The target is a DUF86 domain-containing protein from Coriobacteriia.

Target sequence: MRRERQVPENARAFIIQKVIRNAELINRRIEENYITKDSYARSTDYQGLLTMPMLRICELVSEYTIVFEGIDPEYPWRDVAKMRSKIAHPYGGFDFDFVWEAIQVDLPGLVAVCKRAIC

Starting nanobody, numbered sequentially along the chain: QVQLVESGGGSVQAGGSLRLSCAASGSTSKIYALGWFRQAPGKEREGVAALVRYPDKAYYADSVKGRFTVSLDNAKNTVYLQMNSLKPEDTALYYCAAAKGLIGFILGPSDYDYWGQGTQVTVSA

Here is the predicted structure of the unmutated complex.
């Protein structure tokens, strides 16, 4: 059974803010290191730098799925939770190309939905 | 389940314009992304334009940037593709597609769950 926690209202904002902070960390690291799709694809250091916060986001959403579904039930939160399996294949290896594309395409919407909840 | 019905295809001369429509019905409130794909004879299906609804943001293949515009009418659950300055190489069967989950590769077909039947666009020299 997946772990789902009941949380008080003040702790909800803290949990949601953790997702936002990890997303902002990704964007800051891209900006500060001038990371492009090409340099990311060729650097295991850059791949790790961006993938770790993405995995943290997936784990937070997985642990607190009810909190996030409470923000917007039409948003695909369970797909965010399951994104870990797309990033880290069960038989080893990481799909770093998927991480890059998800950062560009999916991450902005996730951040926007989360920010609406704490504004 | 989502059903997608394309319309608006036809024949035009190079330099002309067409507007494609894709009407979505069924459980449409959970659609995360809508895309337009095309397939010319002997070629693989390729993404042309797509729209992610969180936030509403459009993406385009390099070959169509500045000529094609994707838009959404939420009230009608209809996505449009305005195609201007058409070229013979735009000739293809155009498909509408929808996804309910995160997409990653927005112009790649793999993560789109629902597909229309296609509408033919033919551009003569």
């Amino acid at each position: 059974m997946r772990r789902e926690r009941q949380v008080p209202e003040n702790a909800r904002a803290f949990i949601i803010q953790k997702v936002i902070r990890n997303a902002e960390l990704i964007n800051r690291r891209i900006e500060e290191n001038y990371i492009t799709k090409d340099s990311y694809a060729r650097s295991t250091d850059y791949q790790g730098l961006l993938t770790m916060p993405m995995l943290r986001i997936c784990e937070l959403v997985s642990e607190y799925t009810i909190v996030f579904e409470g923000i917007d039930p039409e948003y695909p939160w369970r797909d965010v939770a399951k994104m870990r399996s797309k990033i880290a294949h069960p038989y080893g290896g990481f799909d770093f190309d998927f991480v890059w594309e998800a950062i560009q395409v999916d991450l902005p919407g996730l951040v926007a939905v989360c920010k609406r909840a704490i504004c | 389940q989502v059903q997608l019905v394309e319309s608006g295809g036809g024949s035009v001369q190079a330099g002309g314009s067409l507007r494609l429509s894709c009407a979505a019905s069924g459980s449409t409130s959970k659609i995360y992304a809508l895309g337009w794909f095309r397939q010319a004879p002997g070629k693989e299906r390729e993404g042309v334009a797509a729209l992610v609804r969180y936030p509403d943001k459009a993406y385009y293949a390099d070959s169509v940037k500045g000529r094609f515009t994707v838009s959404l009418d939420n009230a009608k659950n209809t996505v449009y593709l305005q195609m201007n300055s058409l070229k013979p190489e735009d000739t293809a069967l155009y498909y509408c597609a929808a996804a309910k989950g995160l997409i990653g590769f927005i112009l790649g077909p793999s993560d789109y769950d629902y597909w229309g039947q296609g509408t033919q666009v033919t551009v003569s020299a």

All structures and outcomes were computed, with a predicted interface rather than an assay deciding each comparison.

## Step 1: Positions 54, 100 and 106

Relative to the starting baseline, Tyr54→Arg, Lys100→Leu and Ile106→Tyr together were predicted to bind far worse. In CDR2, Tyr54 had packed against target Tyr75 and Val113 and shared a backbone hydrogen bond with Gly109. In CDR3, Ile106 had rested on target Val105, while Lys100 only grazed Pro76 and Asp79. The variant could not be placed reliably, and no single replacement could be blamed.

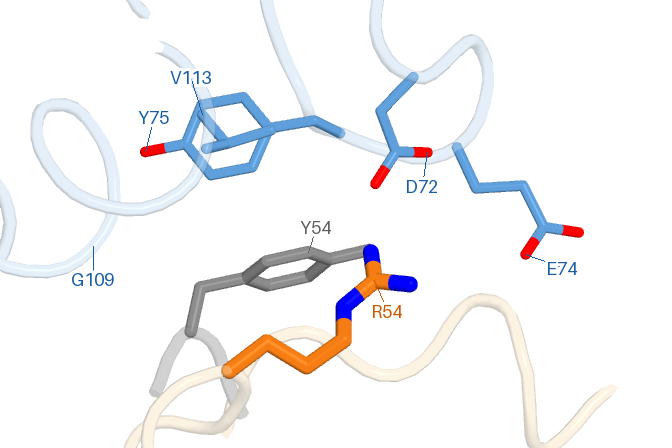
Tyr54→Arg, with the old side chain in gray, the new one in orange and target residues including Tyr75, Gly109 and Val113 in blue. Only one of the repeated predictions is pictured each time, with dashes for its possible hydrogen bonds; only those that persist from model to model count as bonds in the text.

## Step 2: Position 32

Tyr32→Gln in CDR1 produced much looser predicted binding than the baseline. The tyrosine had packed on target Pro76 and hydrogen-bonded to Asp106, whereas glutamine only brushed Tyr75 and Pro76. Binder Tyr54 also lost its contacts, although binder Tyr59 and Ile103 gained some. The ring probably both covered the proline and held its hydroxyl within reach of the aspartate.

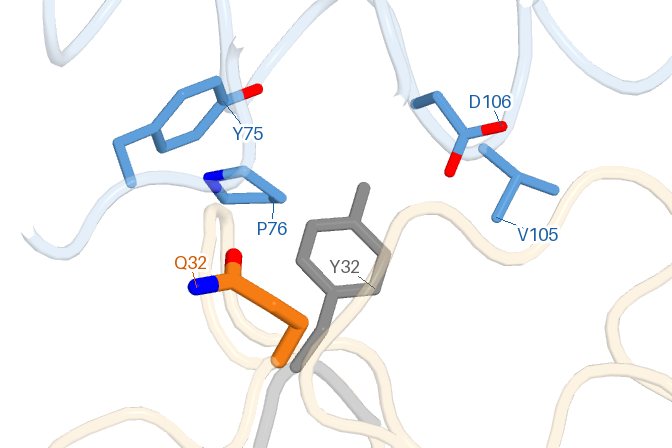
Tyr32→Gln with target Tyr75, Pro76 and Asp106.

## Step 3: Position 105

Predicted binding after Phe105→Met in CDR3 was far worse than that of the baseline. Phenylalanine had lain against target Asp97, Phe98 and Glu101. Methionine kept only Glu101, and binder Gly104 lost its backbone hydrogen bond to target Asp106. A flexible hydrophobic chain appeared to be a poor substitute for a flat ring.

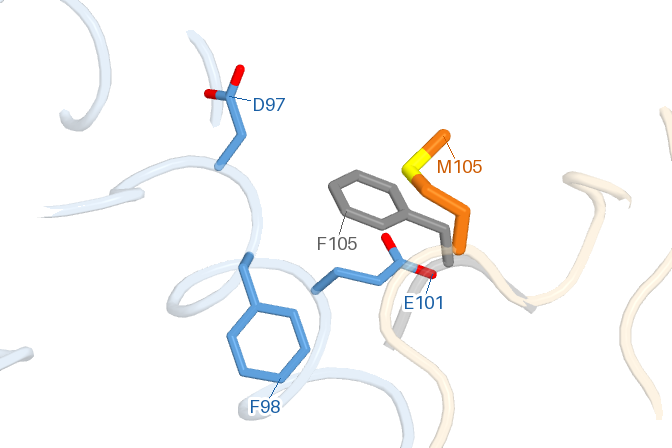
Phe105→Met with target Asp97, Phe98 and Glu101.

## Step 4: Position 29

Ser29→Thr in CDR1 left the nanobody an about equally good binder in the prediction. Serine's hydrogen bond to target Glu74 gave way to a marginal contact, suggesting that the bond contributed little. Ser29 was retained.

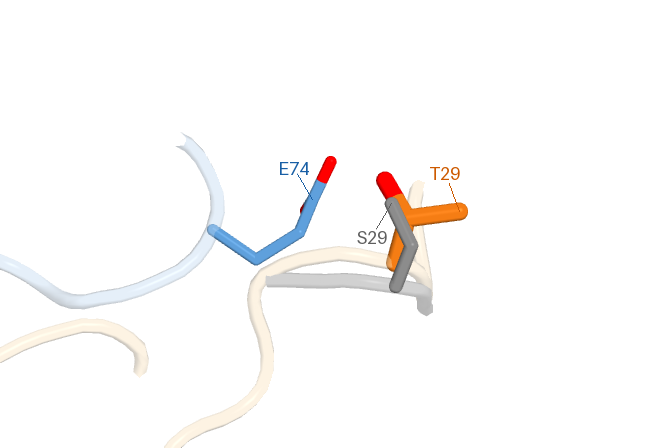
Ser29→Thr with target Glu74.

## Step 5: Position 30

With Lys30→Asp in CDR1, the baseline was predicted to be roughly matched as a binder. Both side chains packed on target Glu74. Reversing the charge beside this acidic residue had no clear cost, which argued against an important charge interaction. Lys30 was retained.

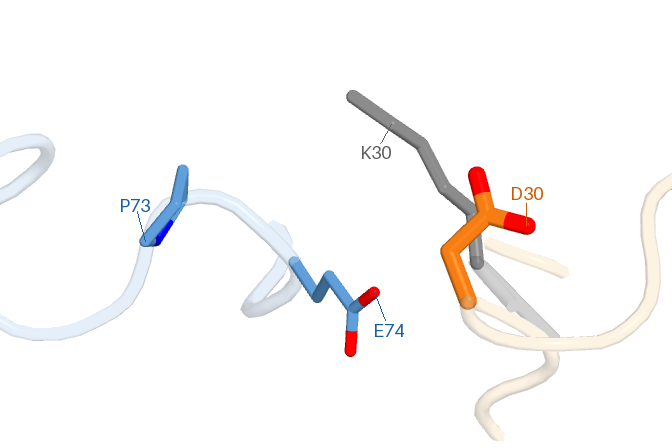
Lys30→Asp with target Pro73 and Glu74.

## Step 6: Position 102

For Leu102→Lys in CDR3, the predicted outcome was a gain of affinity. Leucine had packed on target Pro76, Asp79, Val80 and Asp106, while lysine merely skimmed Asp79. Binder Ile103 and Gly104 lost their backbone hydrogen bonds to target Asp106, and binder Ile106 gained one to Glu101. A positive charge may have suited this acidic surface, but the contacts did not explain the gain. The variant became the baseline.

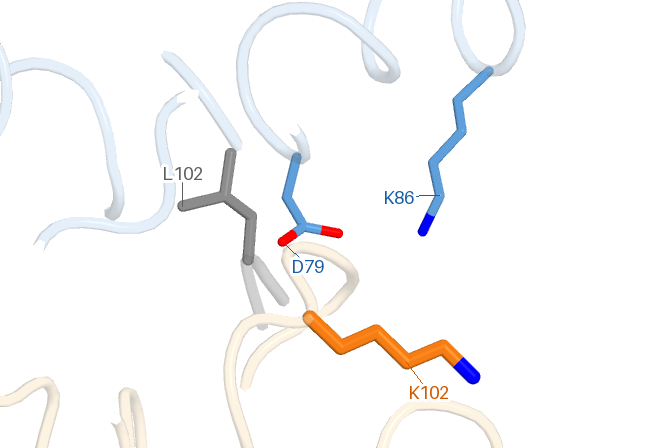
Leu102→Lys with target Asp79 and Lys86, the old binder laid onto the new pose.

## Step 7: Position 105

Relative to the new baseline, Phe105→Val was predicted to bind far worse. Phenylalanine had still covered target Asp97, Phe98 and Glu101, but with valine no dependable pose emerged. The short, branched side chain probably could not replace the ring's broad surface.

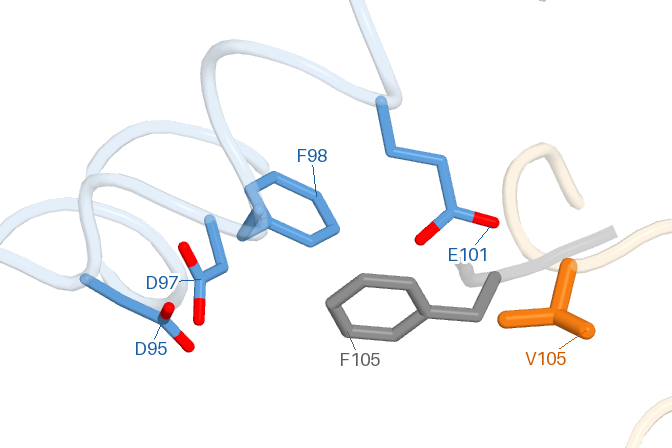
Phe105→Val with target Asp95, Asp97, Phe98 and Glu101.

## Step 8: Position 104

Gly104→Ala in CDR3 produced much looser predicted binding than the baseline. Glycine had been in slight contact with target Lys86, Phe98, Glu101 and Asp106, and the alanine variant's position was uncertain. In this version of the loop, the added methyl group may have crowded the interface or restricted the backbone.

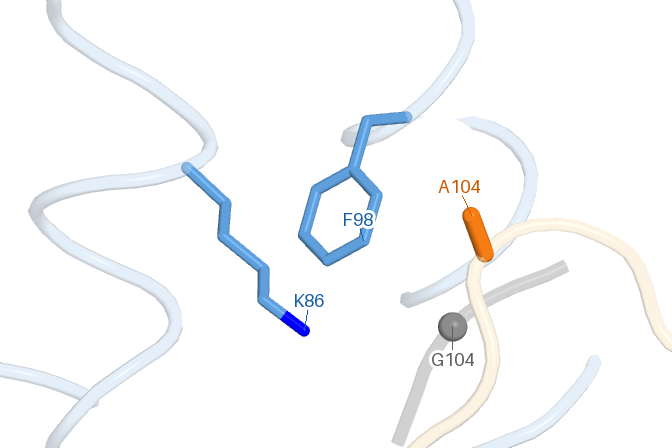
Gly104→Ala with target Lys86 and Phe98.

## Step 9: Position 105

Predicted binding after Phe105→Tyr was better than that of the baseline. Tyrosine preserved the packing on target Asp97, Phe98 and Glu101 and added hydrogen bonds to Asp95 and the backbone of Phe98. Its hydroxyl probably helped by engaging polar groups without sacrificing the aromatic surface. This replacement was carried forward.

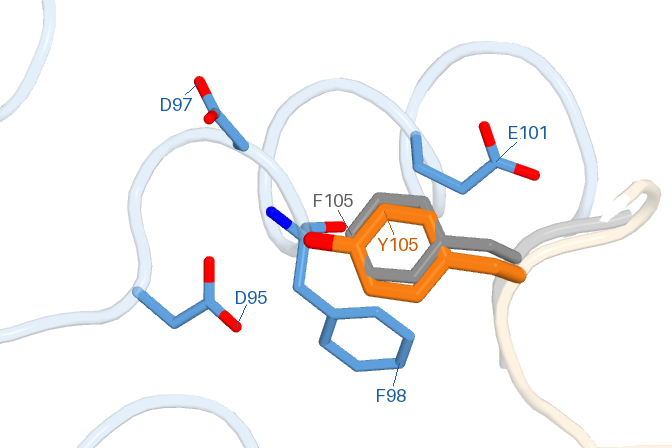
Phe105→Tyr with target Asp95, Asp97, Phe98 and Glu101.

## Step 10: Position 105

Tyr105→Arg left the nanobody a weaker predicted binder than the baseline. Arginine formed a salt bridge with target Asp95 and a backbone hydrogen bond to Glu101, and still packed on Phe98 and Glu101. However, tyrosine's packing on Asp97 and bond to the Phe98 backbone disappeared, and contacts elsewhere were both gained and lost. Charge pairing apparently did not compensate for the ring.

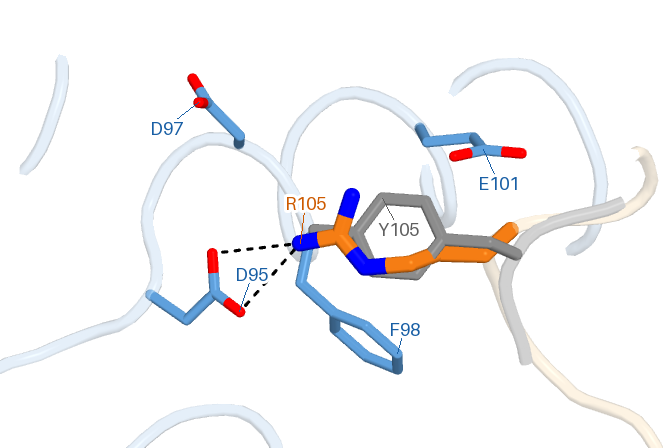
Tyr105→Arg with target Asp95, Asp97, Phe98 and Glu101.

## Step 11: Positions 52, 54 and 105

With Val52→Pro, Tyr54→Val and Tyr105→Met combined, the baseline was predicted to remain by far the better binder. Val52 in CDR2 had only grazed target Val105, but Tyr54 had packed on target Tyr75 and Val113, and Tyr105 had engaged the patch around Phe98. No reliable complex was obtained. Removing two aromatic contacts was a plausible cause, as was proline's backbone constraint, but their effects could not be separated.

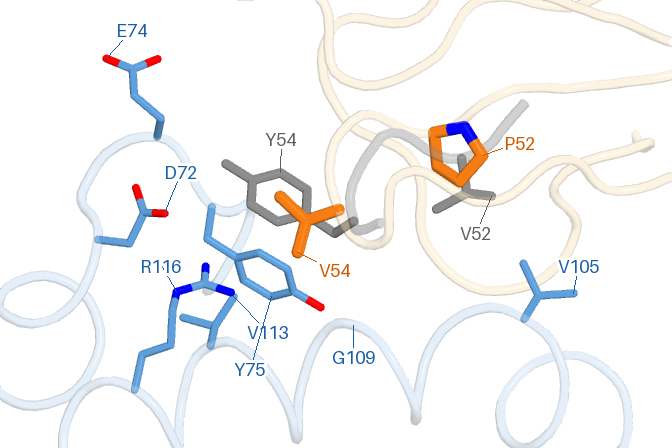
Tyr54→Val and Val52→Pro with target residues including Tyr75, Val105 and Val113.

## Step 12: Position 104

For Gly104→Ala, now beside binder Tyr105, the predicted outcome was a large loss of affinity. Where glycine had made only slight contact, alanine packed on target Phe98, Glu101 and Ala102 and formed a backbone hydrogen bond to Asp106. Meanwhile, binder Lys30, Tyr32 and Ile103 lost contacts with target Glu74, Asp106 and Pro76, respectively. The local gain may have come at the expense of the fit elsewhere.

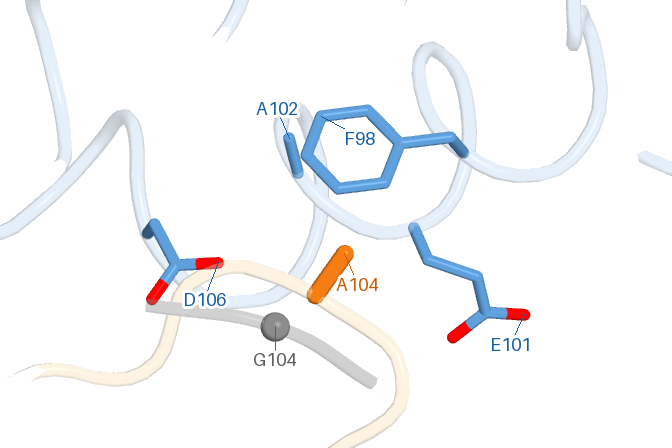
Gly104→Ala with target Phe98, Glu101, Ala102 and Asp106.

## Step 13: Positions 55, 102 and 104

Relative to the baseline, Pro55→Ser, Lys102→Leu and Gly104→Ala together were predicted to bind better. Lysine had hardly engaged the target, but the restored leucine packed on target Asp79, Val80, Met83 and Asp106 and made a backbone hydrogen bond to Asp79. Alanine again packed on target Phe98, Glu101 and Ala102. In CDR2, Ser55, like the proline, made only marginal contact near target Gly109. Binder Tyr32, Tyr54 and Tyr59 gained contacts.

The contacts lost in step 12 were lost here too, so they alone could not explain that result. Leu102 and Ala104 may have fitted as a pair, although a role for Ser55 could not be excluded. All three replacements entered the baseline.

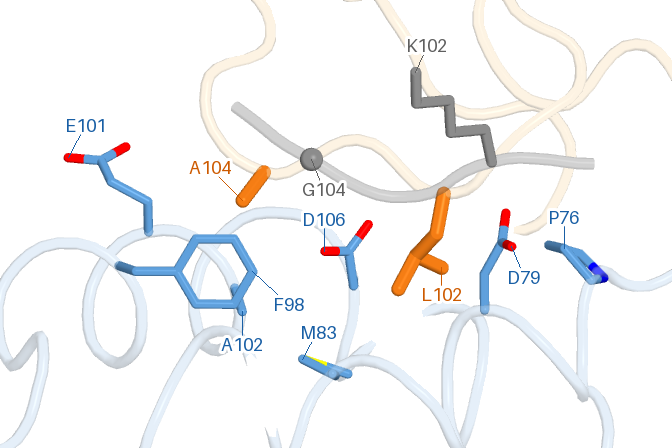
Lys102→Leu and Gly104→Ala with target residues including Asp79, Met83, Phe98 and Ala102.

## Step 14: Position 103

Ile103→Val in CDR3 produced predicted binding about equivalent to the baseline. Isoleucine had only brushed target Val105 and Asp106. With valine, binder residues 103 and 104 both formed backbone hydrogen bonds to target Asp106, without evident benefit. Either branched hydrophobic residue seemed adequate, and Ile103 was kept.

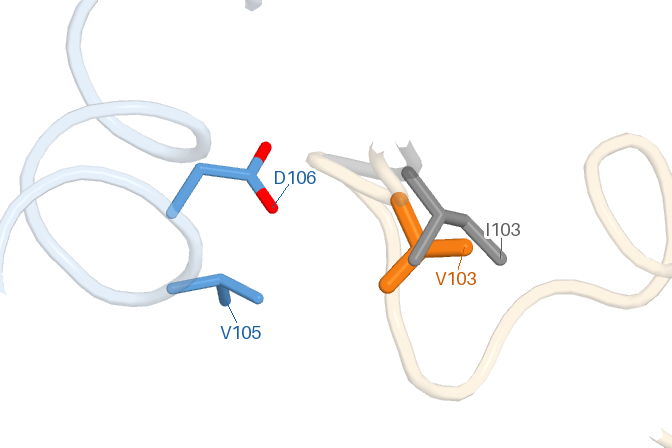
Ile103→Val with target Val105 and Asp106.

## Step 15: Position 53

Predicted binding after Arg53→Lys in CDR2 was on par with that of the baseline. Neither residue touched the target consistently, and the positive charge was conserved, which probably accounted for the tolerance. Arg53 was kept.

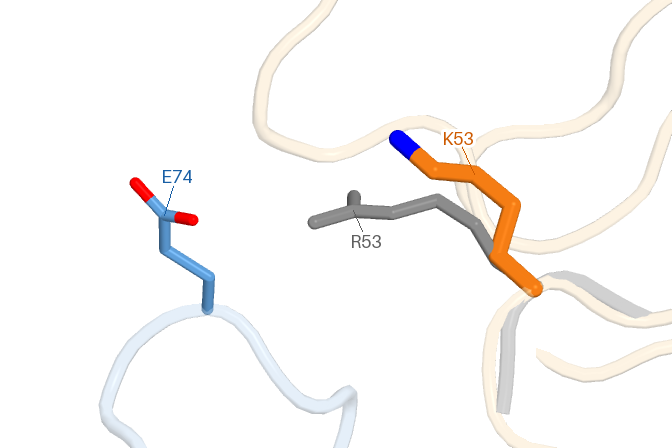
Arg53→Lys with target Glu74.

## Step 16: Position 105

Tyr105→Gly left the nanobody a weaker predicted binder than the baseline. Tyrosine had packed on target Phe98 and Glu101 and hydrogen-bonded to the Phe98 backbone, whereas glycine made no persistent contact. Binder Ala104 also lost its packing on target Glu101 and Ala102, although binder Ile103 gained a backbone bond to Asp106. The ring may have helped seat its neighbor.

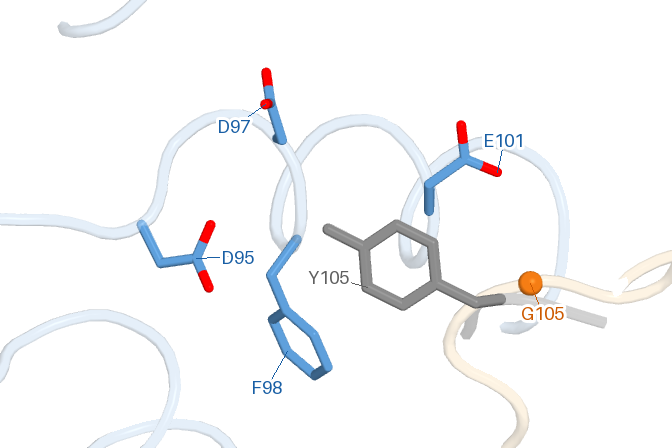
Tyr105→Gly with target Asp95, Asp97, Phe98 and Glu101.

## Step 17: Position 103

With Ile103→Arg, the baseline was predicted to remain the better binder. Like isoleucine, arginine made only slight contact, here with target Phe98 and Asp106, and it formed no salt bridge. Binder Ala104 lost packing on target Glu101 and Ala102, and binder Tyr105 lost its hydrogen bond, although binder Ile106 gained a backbone bond to Glu101. The long, charged side chain probably unsettled the adjoining loop.

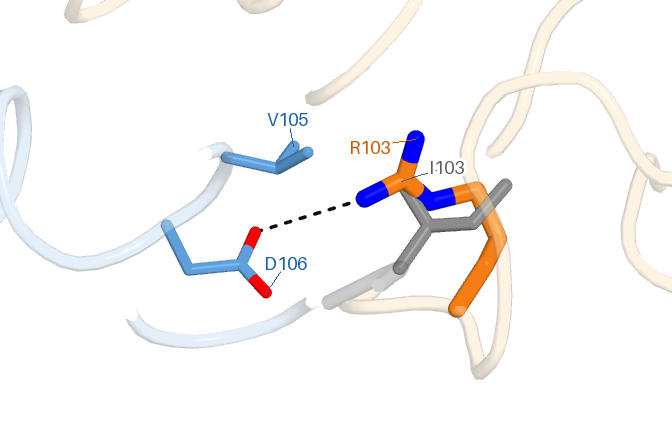
Ile103→Arg with target Val105 and Asp106.

## Step 18: Position 105

For Tyr105→Arg on this baseline, the predicted outcome was a loss of affinity. Tyrosine's packing and hydrogen bond were reduced to a glancing contact with target Glu101, without the salt bridge seen in step 10. Binder Ala104 again lost packing on target Glu101 and Ala102, consistent with a supporting role for the ring.

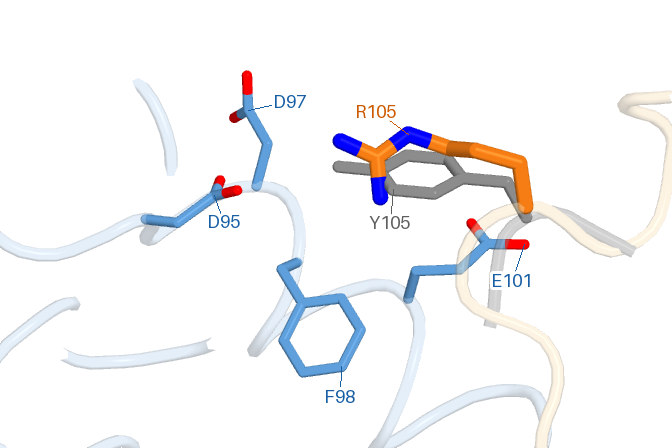
Tyr105→Arg with target Asp95, Asp97, Phe98 and Glu101.

## Final design and target preferences

The best design was that of step 13. It differed from the start by Pro55→Ser, Gly104→Ala and Phe105→Tyr, had a confidently modelled interface and was predicted to bind far better.

Final sequence: QVQLVESGGGSVQAGGSLRLSCAASGSTSKIYALGWFRQAPGKEREGVAALVRYSDKAYYADSVKGRFTVSLDNAKNTVYLQMNSLKPEDTALYYCAAAKGLIAYILGPSDYDYWGQGTQVTVSA

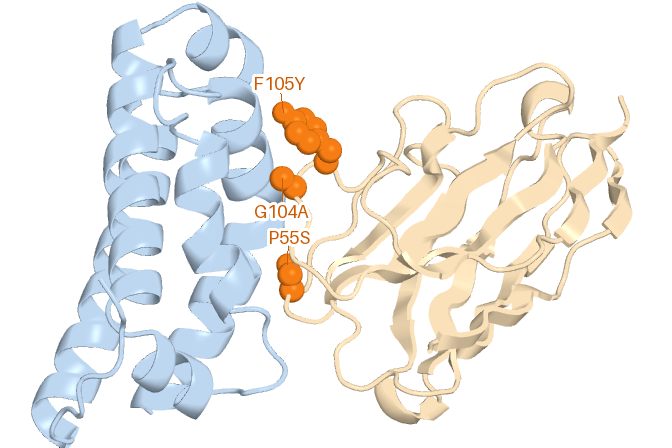
The final complex, with the target in pale blue, the binder in pale orange and side chains differing from the start as orange spheres.

The predictions favored aromatic packing combined with hydrogen bonding. Binder position 105 called for a ring against target Phe98 and Glu101, with tyrosine preferred to phenylalanine. Binder Tyr32 covered target Tyr75 and Pro76 while bonding to Asp106. Binder Tyr54 lay on target Tyr75, Gly109 and Val113, and binder Tyr59 and Ile106 on target Val105, although none of these three was replaced in isolation.

Within CDR3, the preferences depended on context. Leu102, against target Val80 and Met83, and Ala104, against target Phe98 and Ala102, were favored together with Ser55, whereas Lys102 was favored only alongside Gly104. Binder position 103 accepted isoleucine or valine, and positions 29, 30 and 53 tolerated the replacements tried.

The predictions argued against removing the rings at binder positions 32 and 105, introducing Ala104 into the loop bearing Lys102, and placing arginine at 103 or 105, despite the target's acidic surface.